# Side-chain swaps in a minibinder against a putative HTH-type transcriptional regulator

The target is a putative HTH-type transcriptional regulator.

Target sequence: MENDKLDEIDIKILNALQDNSEISFESLGKDLGVSKSTIHYRVMNLKERGIIKKFTAIVDPEKVGMGILAVSLIRAHYNPGYVEYIGDKLKNIQGVWGVYFLIGEHDFVVLIRAKDKEDLNRIVETFISMKEIERSNTHVIIKKIKEDIRVDI

Starting binder sequence: MKLTFTLEQLKKFRKKVNELLDEVLENGADEDYKLTVEILSYMVLNSDMRRKGDKVVAEFRLGKGVFEEATEENYEEAEELAEKIYDSL

All structures and binding effects here are computed, so experiments might show something different.

## Trial 1: L to N at position 7, L to E at position 21, R to W at position 50

Together, these three swaps score about level with the starting design, which remains the incumbent. In the binder's first helix, N7 gives up the contact L7 makes with target S129, while E21 gains a salt bridge to target K117. On the second strand, W50 still lies against target R135 but removes a pairing of like charges. Its neighbor R51 gains packing on target I128 and loses hydrogen bonds to the target backbone at M130, I133 and E134. The gains and losses may cancel.

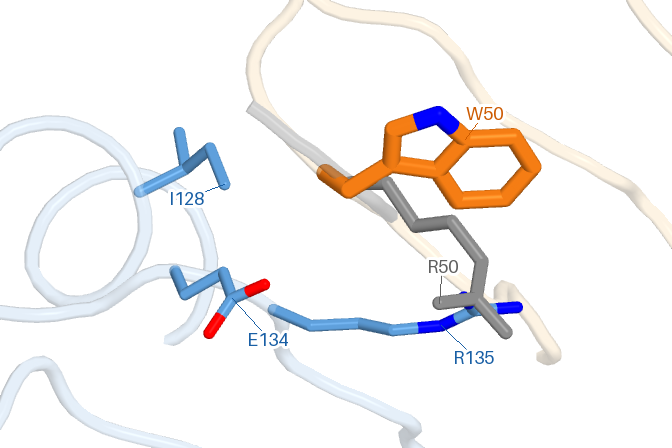
R to W at binder position 50, with the old side chain gray, the new one orange, and target I128, E134 and R135 blue. Dashes in these pictures mark polar contacts in a single prediction; only those that persist from model to model count as bonds in the text.

## Trial 2: L to F at position 7

Swapping L for F leaves predicted binding essentially unchanged, and L7 stays. The larger ring reaches target I128 as well as S129, but the extra nonpolar contact brings no evident benefit.

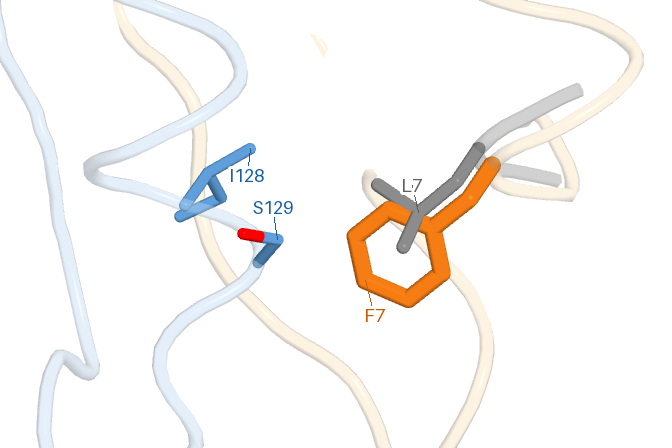
L to F at binder position 7, with target I128 and S129.

## Trial 3: S to Y at position 47

With Y in place of S, the binder is predicted to bind far more weakly, and the swap is dropped. Binder S47, on the second strand, pairs backbone to backbone with target T138. The variant cannot be placed reliably on the target, so its contacts are unknown. One possibility is that a bulky ring obstructs the close approach that strand pairing needs.

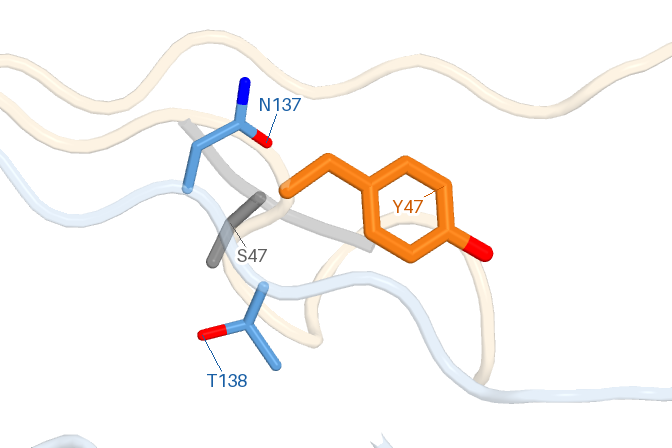
S to Y at binder position 47, with target N137 and T138.

## Trial 4: L to Q at position 7, S to W at position 41, S to H at position 47

This combination scores below the incumbent and is set aside. Binder Q7 trades packing on target S129 for a hydrogen bond to the backbone of target I128. In the binder's second helix, W41 rests against target K117, as S41 does. Binder H47 keeps the backbone bond to target T138 and reaches target V124, which binder M49 no longer touches. Target K117 loses binder L45 and picks up binder N18 and D22. The larger side chains may displace useful nonpolar packing, but no single swap can be blamed.

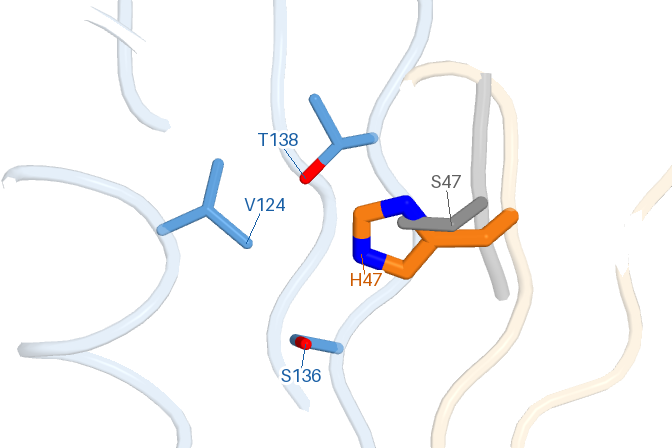
S to H at binder position 47, with target V124, S136 and T138.

## Trial 5: M to L at position 49

Replacing M with L is predicted to improve binding, and the variant becomes the incumbent. On the binder's second strand, L49 keeps the backbone bond to target S136 and the packing on target I128, but loses target V124. Elsewhere, binder R61 gains a hydrogen bond to target H139, and binder R50 comes near the like-charged target R75. Leucine is less flexible than methionine and may settle on this nonpolar patch at lower cost, though the contacts give no clear explanation.

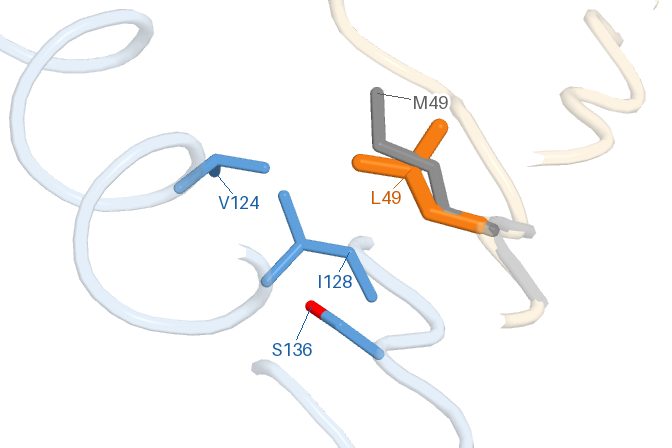
M to L at binder position 49, with target V124, I128 and S136.

## Trial 6: R to H at position 14

The binder with H in place of R is predicted to bind more tightly, so H14 joins L49 in the incumbent. Both side chains extend from the first helix to lie against target N121 and E125, but the salt bridge to E125 becomes a hydrogen bond. Binder L49 also gains contact with target V124. A compact polar group may fit against this target helix better than a long, flexible, charged one.

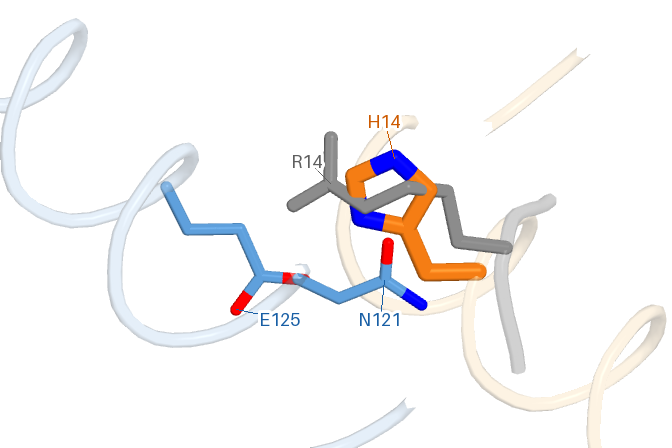
R to H at binder position 14, with target N121 and E125.

## Trial 7: N to D at position 46

Changing N to D makes no appreciable difference to predicted binding, and N46 is retained. This binder loop residue forms a hydrogen bond to the backbone of target V140 in either form. With D46, neither it nor binder L45 packs against V140, which suggests that some loss of packing is tolerable while the bond persists.

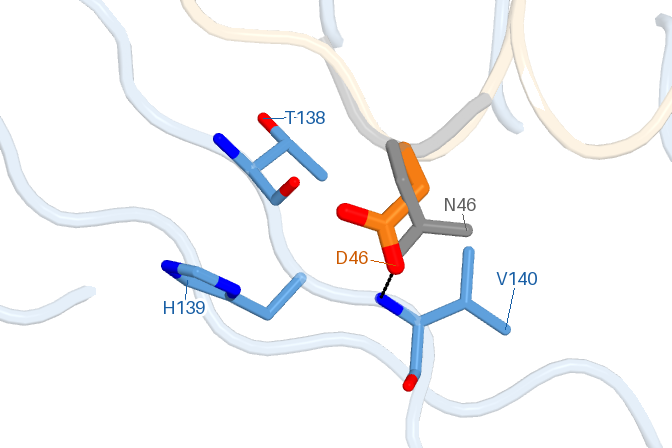
N to D at binder position 46, with target T138, H139 and V140.

## Trial 8: N to M at position 18, L to F at position 45, D to E at position 48

These swaps together score far below the incumbent, and none is kept. In the first helix, binder N18 only grazes target K117, E118 and N121, whereas M18 settles against K117. In the second helix, binder F45 holds target K117 and L120 but loses V140. On the strand, binder E48 preserves the salt bridge to target R135 and the contact with target N137, and adds packing on R135. Target K117 also gains a hydrogen bond with binder S41 and loses binder Y42. A poor fit of the ring at position 45 is plausible, but the trial does not isolate it.

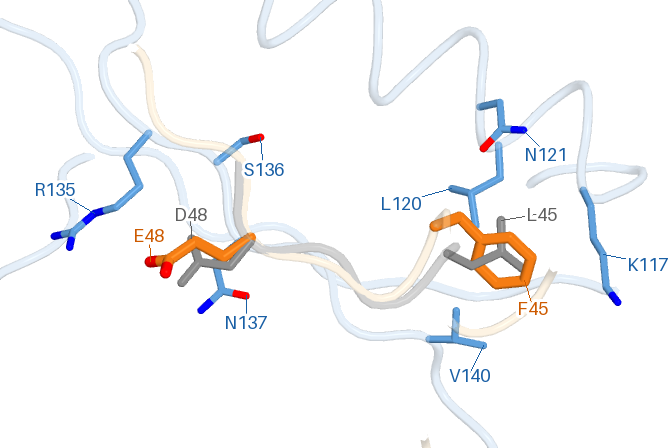
L to F at binder position 45 and D to E at position 48, with target K117, L120, N121, R135, S136, N137 and V140.

## Trial 9: L to V at position 21, E to D at position 72, E to I at position 77

The triple swap scores above the incumbent, and all three changes are carried forward. Binder L21 packs against target K117, which the shorter V21 only brushes, and binder Y42 shifts from target K117 to the nonpolar V140. Positions 72 and 77, in the binder's third helix, have no lasting contact with the target before or after. The gain could reflect the repacking of Y42 or an effect within the binder's own fold, and it cannot be assigned to one swap.

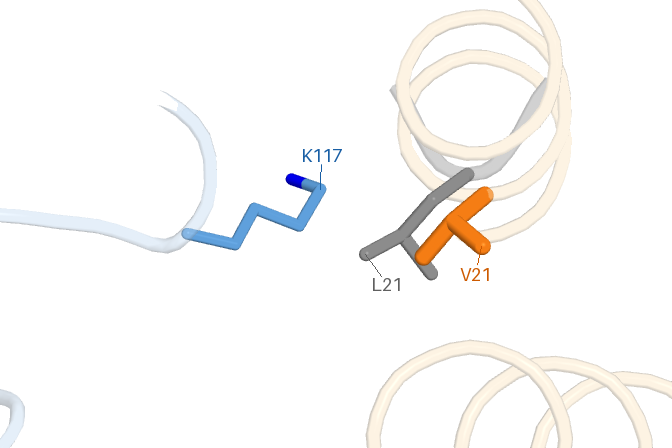
L to V at binder position 21, with target K117.

## Trial 10: L to V at position 45

Shortening L to V is predicted to impair binding, so L45 stays. Binder V45 still touches target K117, L120 and V140, but binder N46 loses its packing on V140, and binder Y42 returns to K117. Valine probably fills this largely nonpolar site less fully, and its branching near the backbone is generally less suited to a helix.

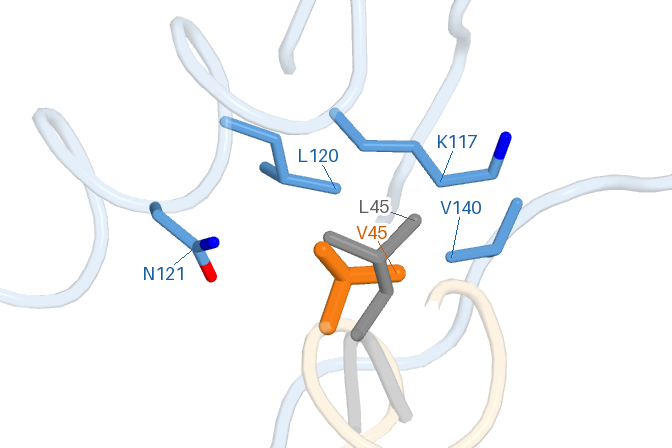
L to V at binder position 45, with target K117, L120, N121 and V140.

## Trial 11: H to N at position 14

With N in place of H, the design scores on a par with the incumbent, which keeps H14. Binder N14 retains the packing on target N121 and the hydrogen bond to target E125. It no longer packs against E125, and binder L49 loses target V124. A small side chain that preserves the hydrogen bond appears to be enough.

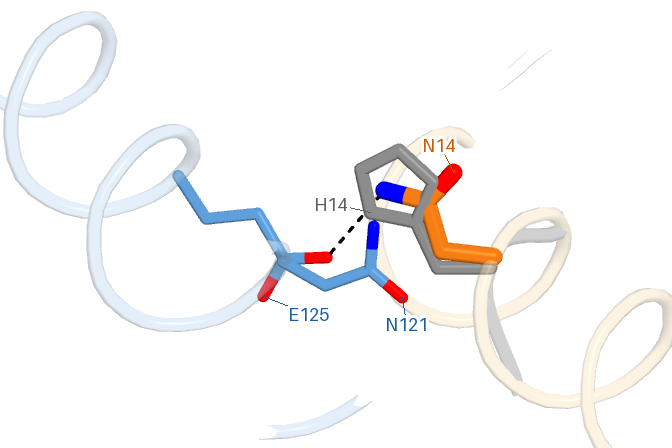
H to N at binder position 14, with target N121 and E125.

## Trial 12: L to A at position 10

The variant with A instead of L is predicted to bind more weakly and is discarded. Either side chain, in the binder's first helix, makes only glancing contact with target E125 and I128. The changes lie elsewhere: binder L7 gains packing on those two residues, binder S41 bonds to target K117, binder N18 and D22 leave target E118, and binder L49 leaves target V124. These scattered shifts suggest that L10 helps hold its helix in position.

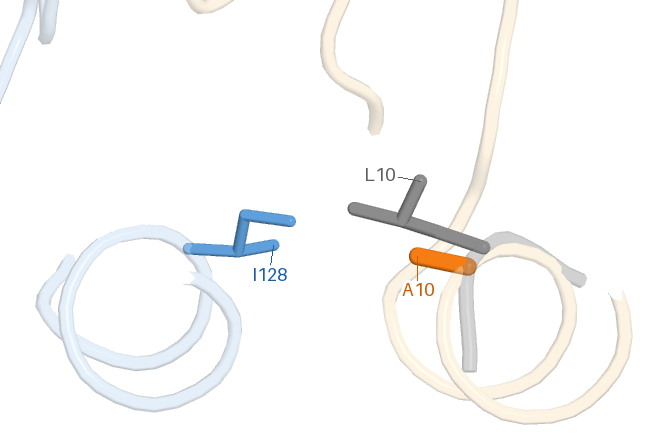
L to A at binder position 10, with target I128.

## Trial 13: H to Q at position 14

Exchanging H for Q is predicted to impair binding, and the incumbent stands. Binder Q14 stays against target N121 but loses both the packing and the hydrogen bond with target E125. Binder N18 also loses target E118, and binder L49 loses target V124. Because the N14 variant loses V124 without penalty, the missing hydrogen bond is a likelier cause.

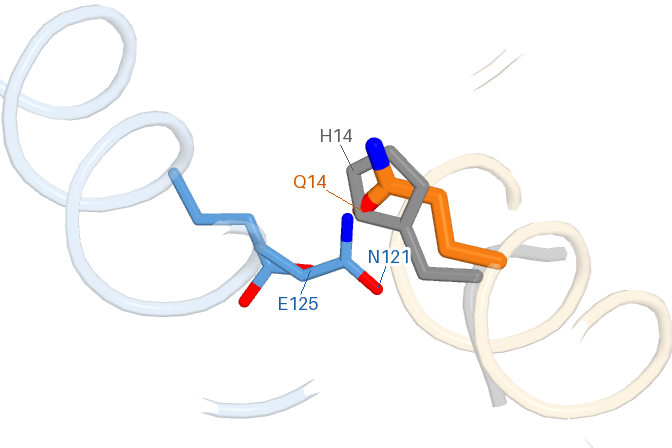
H to Q at binder position 14, with target N121 and E125.

## Trial 14: H to Y at position 14

The swap from H to Y scores below the incumbent and is not adopted. Binder Y14 packs against target N121 and E125, as H14 does, but forms no hydrogen bond to E125. As with Q14, a lower score accompanies the loss of that bond, so ring packing alone seems insufficient.

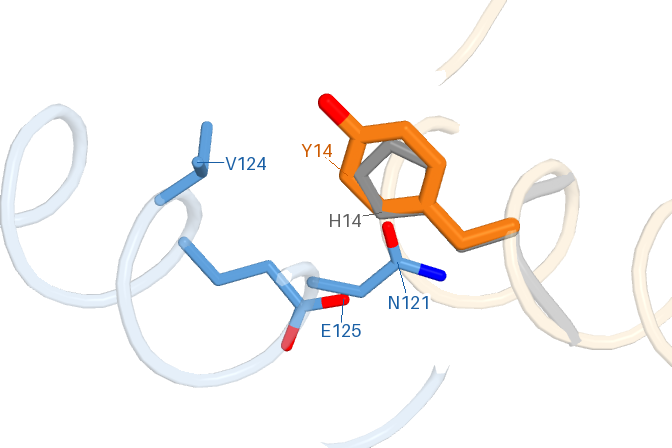
H to Y at binder position 14, with target N121, V124 and E125.

## Trial 15: R to D at position 61

Predicted binding is about the same with D in place of R, and R61 is kept. This binder loop position loses its hydrogen bond to target N137, leaving no stable contact, and binder Y42 loses target V140. Neither contact appears essential, which also weakens the case for Y42 repacking as the source of the gain in trial 9.

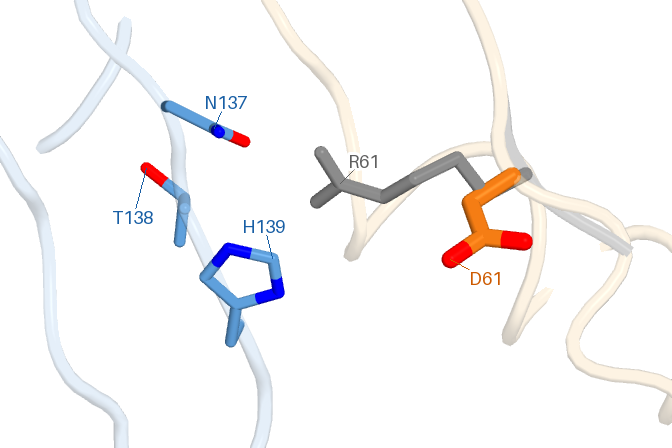
R to D at binder position 61, with target N137, T138 and H139.

## The resulting design

The best design is the incumbent from trial 9. It carries R to H at position 14, L to V at position 21, M to L at position 49, E to D at position 72 and E to I at position 77. It is predicted to bind far more tightly than the starting design, and its interface is modelled with confidence.

Final binder sequence: MKLTFTLEQLKKFHKKVNELVDEVLENGADEDYKLTVEILSYMVLNSDLRRKGDKVVAEFRLGKGVFEEATDENYEIAEELAEKIYDSL

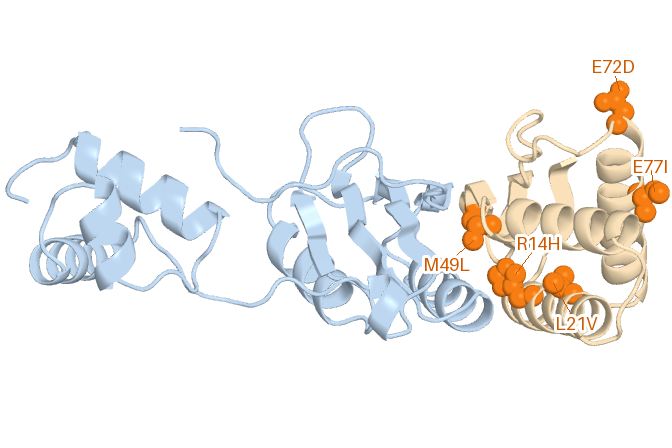
The whole final complex, with the target pale blue, the binder pale orange and the side chains that differ from the start as orange spheres.

## What the predictions favor against this target

The predictions favor a binder strand that pairs with the target's, with binder positions 47, 49 and 51 bonded through the backbone to target T138, S136 and E134. Along it, they favor a small residue at position 47 and leucine over methionine at position 49, facing target V124 and I128. The best design also keeps a salt bridge from binder D48 to target R135, and hydrogen bonds from binder N46 and R51 to the target backbone, though no trial isolates their value.

On the binder's helices, the favored residues are leucine at position 45, against target K117, L120 and V140, and a compact hydrogen-bonding side chain, H or N, at position 14, facing target E125. Leucine is preferred to alanine at position 10, probably as structural support. Binder positions 7 and 61 tolerate the single swaps tried there.

The swaps to avoid, on these predictions, are Y at position 47, V at position 45, A at position 10, and R, Q or Y at position 14. H at position 47 and F at position 45 are also suspect, although each appears only alongside other swaps.